# Mutating a minibinder against Baseplate protein

The target is Baseplate protein, or possibly one domain of it: MSDLEIKIKNDNGELVVKECKSLTVRDYRNYLIMQDELAKGDDPEHVKLDKQLTFMASLFEGLTVDMLYDKYNMYELNNALANLYVKLIGGEPEDPKETT

The starting binder has this sequence: SLAKVEIELKDDGILDIRITLKGTGEELRLELDQKEMSENQMGAALFKFRQHAFVVLKKHYPDFAGVRMVLERKSNGALDVVIEIFRRRQ

Predicted starting complex, target first:
């Protein structure tokens, strides 16, 4: 089991936990492909969003793109994606910056 | 480090985010106006800004690995932005 979980409401309005599958080299490859497509970079914003949500849904069993679109606001989605991408990025963070 | 990151809460309640690339001096800037923007609008703005920062940093730095930007409301109601820039090991 991966060390990443997200919380999201189901169709009954109940908050459920979805667990990220064990990430594979193929998942990393797919992440790199997605990031390259985003970086080419004149896609409309909704296409950039579609690509990222499709990738995210592929990593969590029982998670669909419709759930992400319909059960999160952008605040929740942004944070969930950011935490997922950290698991794929590798490397070391520079000193984090916070609001002063 | 690859870039200078400055996050300031101005007196008027605006969060001013600036990322300055050290090699070129190029500046990426985002203002989040807490009085005029909903939480959802601020999330969307940060989402777009992160995508833009990723593209710019990737173009300029071969060891750039990624960037994390999150918007969090603290328990005291204050808004916080955390930005982390990641580098690949050599």
């Amino acid at each position: 089991m991966s060390d990443l979980e997200i919380k999201i409401k189901n169709d009954n309005g109940e908050l459920v936990v979805k667990e990220c599958k064990s990430l594979t080299v193929r998942d990393y490859r797919n992440y790199l492909i997605m990031q390259d497509e985003l970086a080419k970079g004149d896609d409309p914003e909704h296409v950039k969003l579609d690509k990222q949500l499709t990738f995210m849904a592929s990593l969590f069993e029982g998670l669909t793109v419709d759930m992400l679109y319909d059960k999160y606001n952008m605040y929740e989605l942004n944070n969930a994606l950011a935490n997922l991408y950290v698991k794929l990025i590798g490397g070391e963070p520079e000193d984090p910056k916070e609001t002063t | 480090s690859l870039a200078k990151v400055e996050i300031e809460l101005k007196d008027d309640g605006i969060l001013d985010i600036r990322i300055t690339l050290k090699g070129t001096g190029e500046e990426l800037r985002l203002e989040l106006d807490q009085k005029e923007m909903s939480e959802n609008q601020m999330g969307a703005a940060l989402f777009k800004f992160r995508q833009h920062a990723f593209v710019v940093l990737k173009k300029h730095y071969p060891d750039f690995a990624g960037v994390r930007m999150v918007l969090e409301r603290k328990s005291n109601g204050a808004l916080d932005v955390v930005i982390e820039i990641f580098r690949r090991r050599q």

All structures and binding effects here are inferred by computation, not observed in experiments.

## The binder's helix and fourth strand

What does F54M, in the binder's helix, do to the starting design?

Result: Computed binding is essentially unchanged, and the start remains the current lead. Phe54 rests against the target's Gln35, whereas methionine only grazes it, which suggests that this ring contact contributes little.

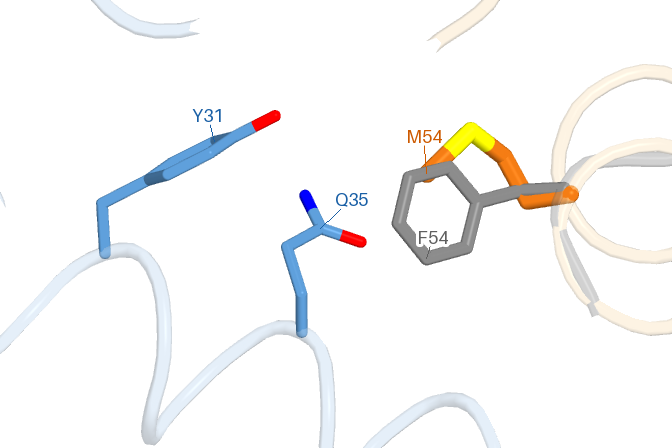
F54M is shown near the target's Tyr31 and Gln35, with the old side chain gray, the new one orange and target residues blue. Dashes in these pictures mark polar contacts in a single prediction; the text follows the consensus of the predictions, so the two can differ.

How does R50H in the helix fare together with V70N in the fourth strand?

Result: The pair brings a predicted loss and is dropped. Arg50 hydrogen-bonds to the target's Gln52 and lies against its Tyr85; the shorter histidine loses the bond and hardly reaches the tyrosine. Asn70 meets the target's Asn79 as valine does, although asparagine generally suits a strand less well. Either mutation could be responsible.

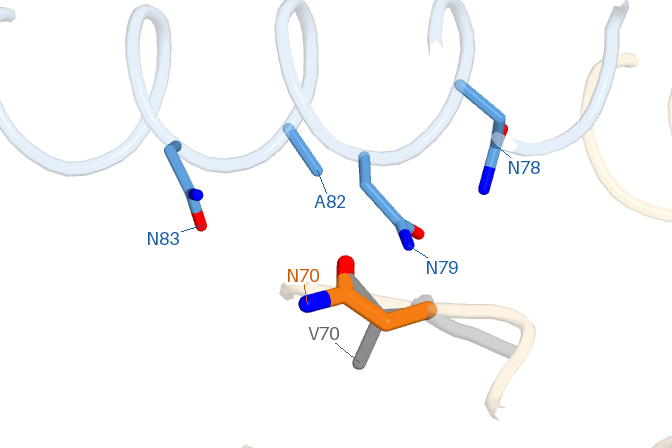
V70N is shown with the target's Asn78, Asn79, Ala82 and Asn83.

What happens with A44V, in the helix facing the target's Met74?

Result: Computed binding goes down, so alanine stays. Both side chains touch Met74, but with valine the binder loses the salt bridge from Lys58 to the target's Asp36 and the backbone hydrogen bond from Met69 to the target's Asn78. A branched side chain may be too bulky here and shift the helix.

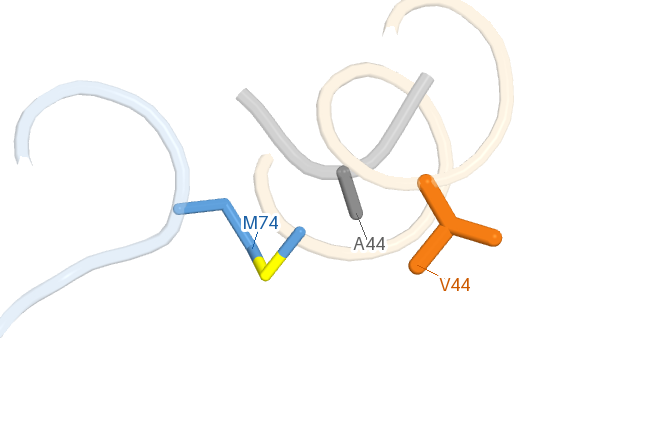
A44V is shown beside the target's Met74.

And if the helix takes A44P and F54Y at once?

Result: This design is computed to be unfavorable and is set aside. Pro44 still touches the target's Met74, and Tyr54 its Gln35. However, the binder's Asn40 lets go of Met74, and its Leu71 loses a backbone hydrogen bond to the target's Tyr75. Proline may distort the helix, though its effect is not separated from the tyrosine's.

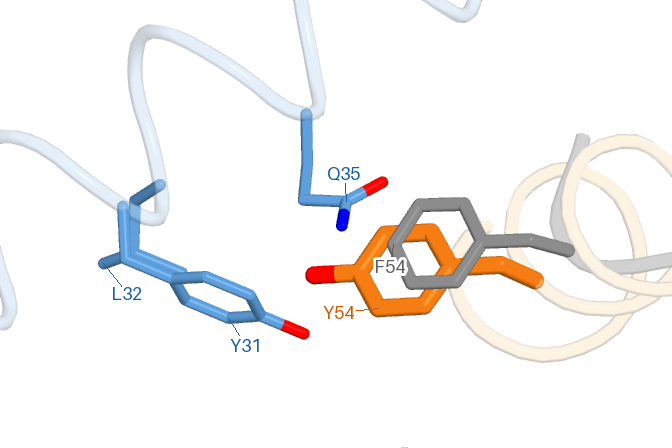
F54Y is shown with the target's Tyr31, Leu32 and Gln35.

## Along the fourth and fifth strands

What comes of A65L, in the fourth strand?

Result: There is a predicted gain, and this design becomes the current lead. Ala65 only skims the target's Tyr31, Ile89 and Gly90, while leucine reaches far enough to pack against Ile89. Covering that nonpolar side chain is the likely benefit.

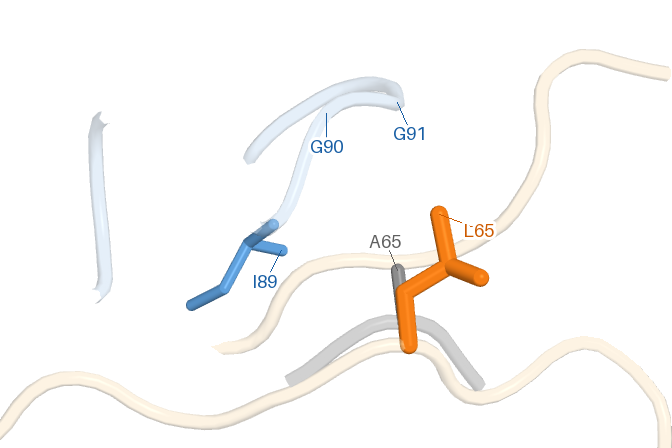
A65L is shown with the target's Ile89, Gly90 and Gly91.

How does R73L, farther along the same strand, affect the current lead?

Result: Computed binding goes up, and Leu73 is carried forward with Leu65. Arg73 makes a backbone hydrogen bond to the target's Tyr75, which leucine only brushes in this model. The binder's Arg50 and Gln51 also lose packing against the target's Tyr85 and Leu38, respectively, so these contacts do not explain the gain. Later models do show Leu73 bonding through its backbone and lying against Tyr75, a plausible partner for a nonpolar side chain.

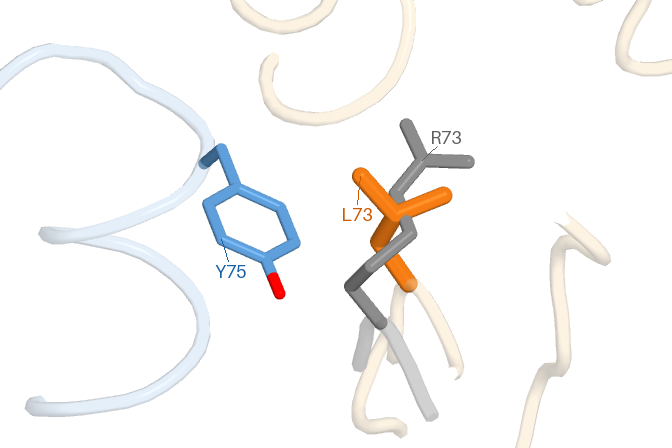
R73L is shown beside the target's Tyr75.

What about M69I in the fourth strand with E84Q in the fifth?

Result: The combination gives a predicted loss and is not kept. Met69 has a backbone hydrogen bond to the target's Asn78, whereas isoleucine makes only glancing contact with Asn78 and Ala82. Gln84 sits against the target's Pro96 as glutamate does, without the charge. The missing bond is a possible cause, but neither mutation is tested alone.

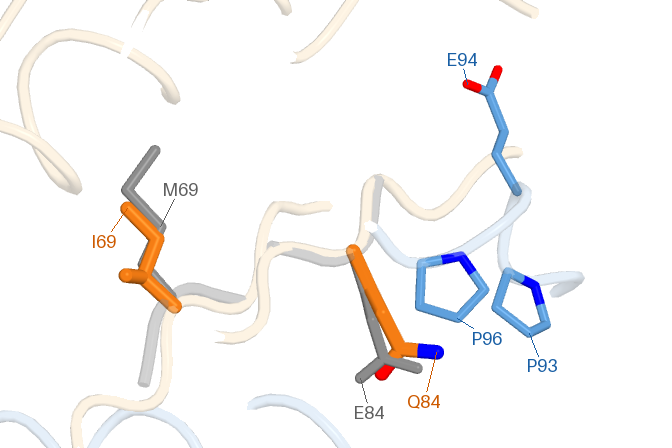
E84Q, from the design that also carries M69I, is shown with the target's Pro93, Glu94 and Pro96.

## The helix and the sheet beside it

What does the helix make of L46V combined with F54Y?

Result: The pair is computed to be favorable and joins Leu65 and Leu73 in the current lead. Val46 packs against the target's Asn78, which leucine scarcely touches, and Tyr54 keeps the contact with its Gln35. The binder's Phe47 now reaches the target's Leu77, while Arg50 and Gln51 gain hydrogen bonds to the target's Asn78 and Gln35, respectively. The helix appears to sit more snugly. Since F54Y also occurs in a design with a predicted loss and neither mutation is tested alone, the credit belongs to the pair.

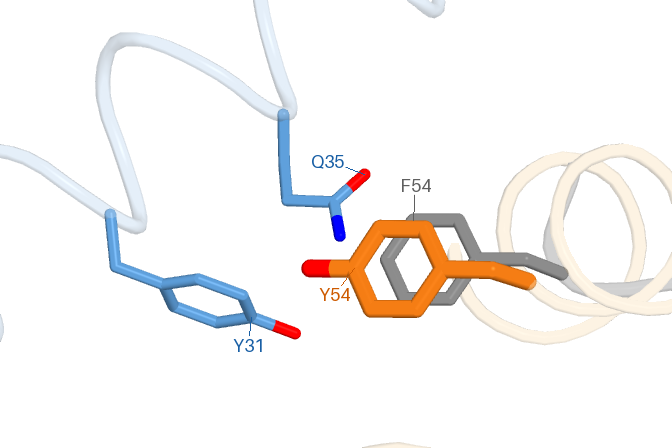
F54Y is shown with the target's Tyr31 and Gln35.

What follows from F86A, in the fifth strand?

Result: Computed binding falls sharply, and phenylalanine stays. The binder's Phe86 lies against the target's Val86, Ile89 and Pro93, a nonpolar patch where a helix gives way to the tail. With alanine, the binder cannot be placed reliably on the target. The ring probably serves as an anchor that a methyl group cannot replace.

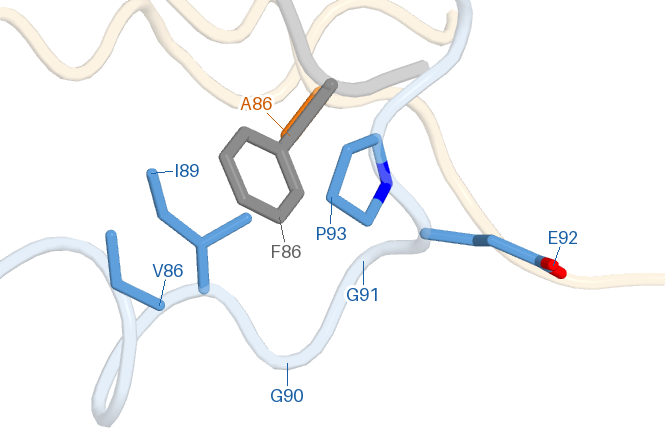
F86A is shown with the target's Val86, Ile89, Gly90, Gly91, Glu92 and Pro93.

How do L73V in the fourth strand and V82K in the fifth fare together?

Result: A large predicted loss leaves the current lead as it is. Val73 keeps the backbone hydrogen bond to the target's Tyr75 but lacks leucine's packing, and the binder's Phe47 loses the target's Leu77. Lys82 touches the target's Glu98 as valine does, with no salt bridge despite the opposite charges. Shorter reach at 73 or a poorly accommodated charge at 82 could each contribute.

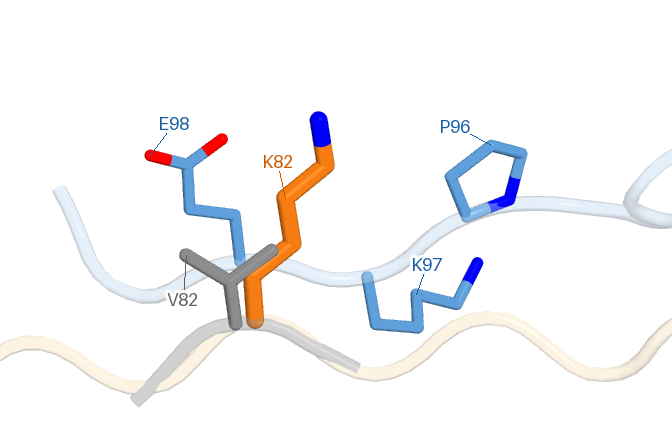
V82K is shown with the target's Pro96, Lys97 and Glu98.

What does A44V do in the background of the current lead?

Result: Computed binding drops steeply, and Ala44 is retained. Valine again touches the target's Met74, but the binder's Phe47 no longer reaches the target's Leu77. With predicted losses in both backgrounds, this position seems to need a small side chain so that the helix can sit close.

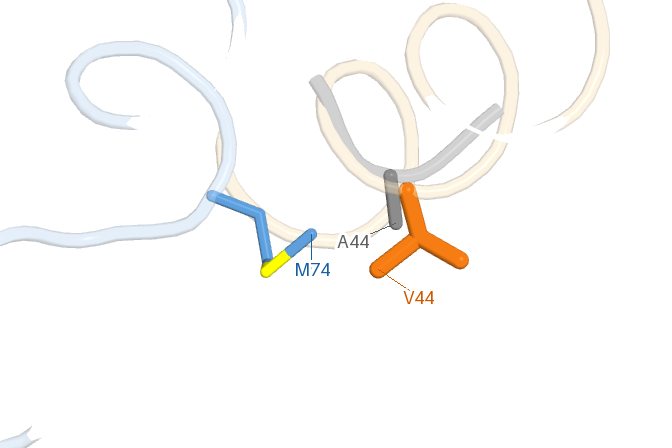
A44V is shown next to the target's Met74.

What if R50P in the helix is paired with R68N in the fourth strand?

Result: The design is computed to be strongly unfavorable and is discarded. In the current lead, Arg50 hydrogen-bonds to the target's Asn78, while Arg68 bonds to its Asn83 and lies against its Val86. The variant has no dependable modelled placement, so its contacts are unknown. Proline could break the helix and asparagine could fall short of arginine's partners, but their effects cannot be separated.

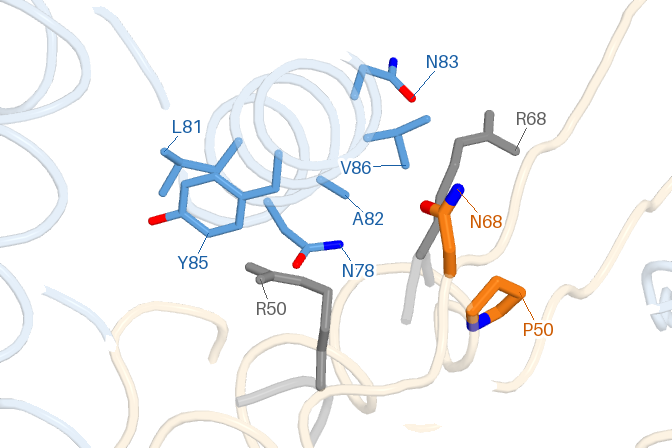
R68N and R50P are shown on the variant laid onto the earlier design's pose, with the target's Asn78, Leu81, Ala82, Asn83, Tyr85 and Val86.

## Around the target's tail and Tyr75

What is the effect of D80A, in the fifth strand?

Result: Predicted binding holds about level, and the current lead keeps Asp80. Aspartate hydrogen-bonds to the target's Thr99, while alanine rests against its Thr100 instead. The binder's Val81 also gives up a backbone hydrogen bond to Thr99. These bonds at the tip of the tail appear dispensable, or else are offset by new packing.

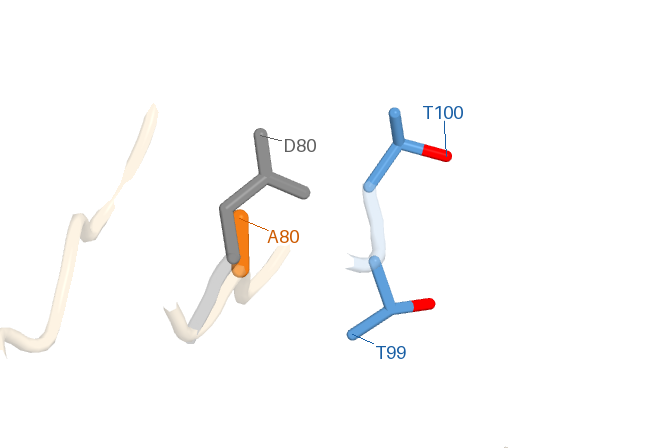
D80A is shown with the target's Thr99 and Thr100.

How does the fourth strand take E72A?

Result: Computed binding goes down, so Glu72 stays. Glutamate and alanine both make only marginal contact with the target's Tyr75, leaving the loss unexplained by the interface contacts. An effect on the binder's own strand or its charge is possible.

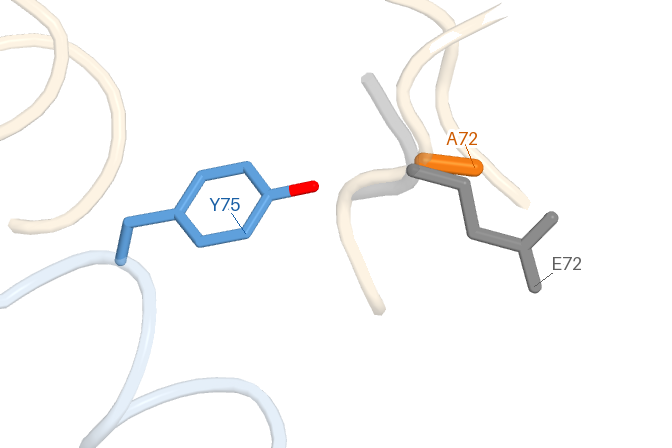
E72A is shown near the target's Tyr75.

What comes of A3S in the first strand with G43I in the helix?

Result: There is a large predicted loss, and neither mutation is kept. Ala3 lies just within reach of the target's Glu94, and Gly43 just within reach of its Met74, Tyr75 and Asn78. The variant cannot be positioned with confidence. Isoleucine may crowd a space that glycine leaves open, although a contribution from the serine cannot be excluded.

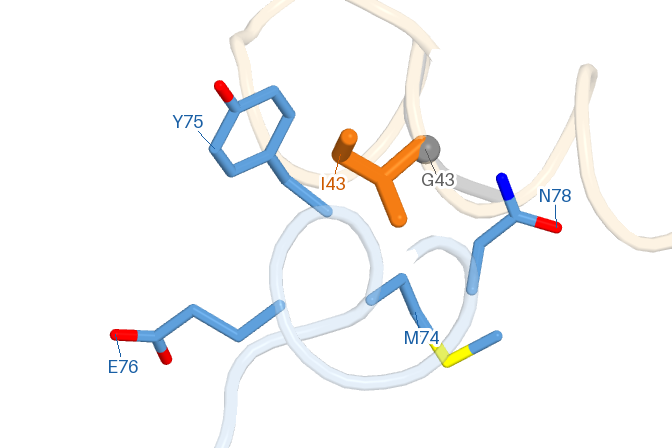
G43I is shown on the variant laid onto the earlier design's pose, with the target's Met74, Tyr75, Glu76 and Asn78.

What does R89H do, in the loop at the binder's end?

Result: Computed binding hardly moves, and Arg89 is retained. Arginine forms a salt bridge with the target's Glu92 in the starting design, but merely rests against it in the current lead. Histidine does the same, suggesting that a full positive charge is not needed here.

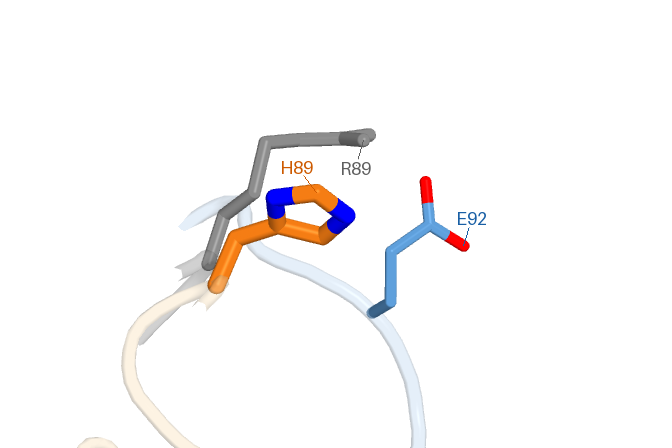
R89H is shown beside the target's Glu92.

## What this target wants from a binder

The best design carries L46V, F54Y, A65L and R73L. It shows a large predicted gain over the start and has a confidently modelled interface.

Its sequence is: SLAKVEIELKDDGILDIRITLKGTGEELRLELDQKEMSENQMGAAVFKFRQHAYVVLKKHYPDFLGVRMVLELKSNGALDVVIEIFRRRQ

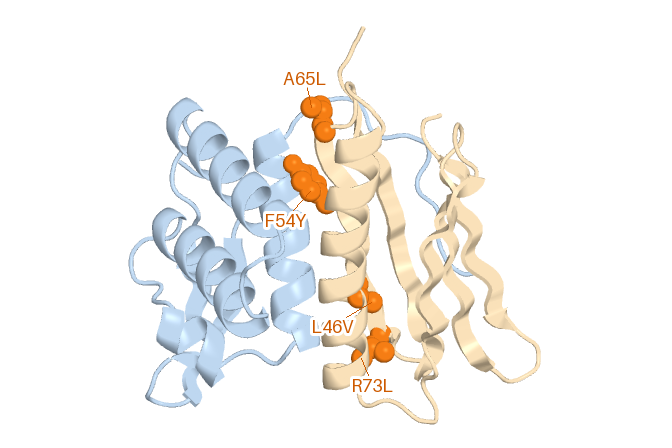
The whole final complex is shown with the target pale blue, the binder pale orange and side chains that differ from the start as orange spheres.

The predictions favor a binder that sets a helix and a strand against the target's helical surface while pairing another strand with its tail. The binder's Val81, Ile83, Ile85 and Arg87 make backbone bonds along that tail, from the target's Thr99 back to Glu92. The binder's Phe47 reaches a largely nonpolar patch that includes the target's Leu49, Met74, Leu77 and Leu81, though it is never varied.

Elsewhere on the binder, the predictions favor a large nonpolar side chain at 86, leucine at 65 to reach the target's Ile89, leucine at 73 beside its Tyr75, and Val46 together with Tyr54. They favor keeping alanine at 44 and, for unclear reasons, glutamate at 72. Less certainly, since the evidence comes from paired mutations, they support glycine at 43, methionine at 69, valine at 82, and arginines at 50 and 68 that reach the target's Asn78 and Asn83. Positions 54, 80 and 89 each tolerate the single mutation tried.

The changes to avoid, by these predictions, are removing the ring of the binder's Phe86, adding bulk where its helix faces the target's Met74, and probably placing proline in that helix.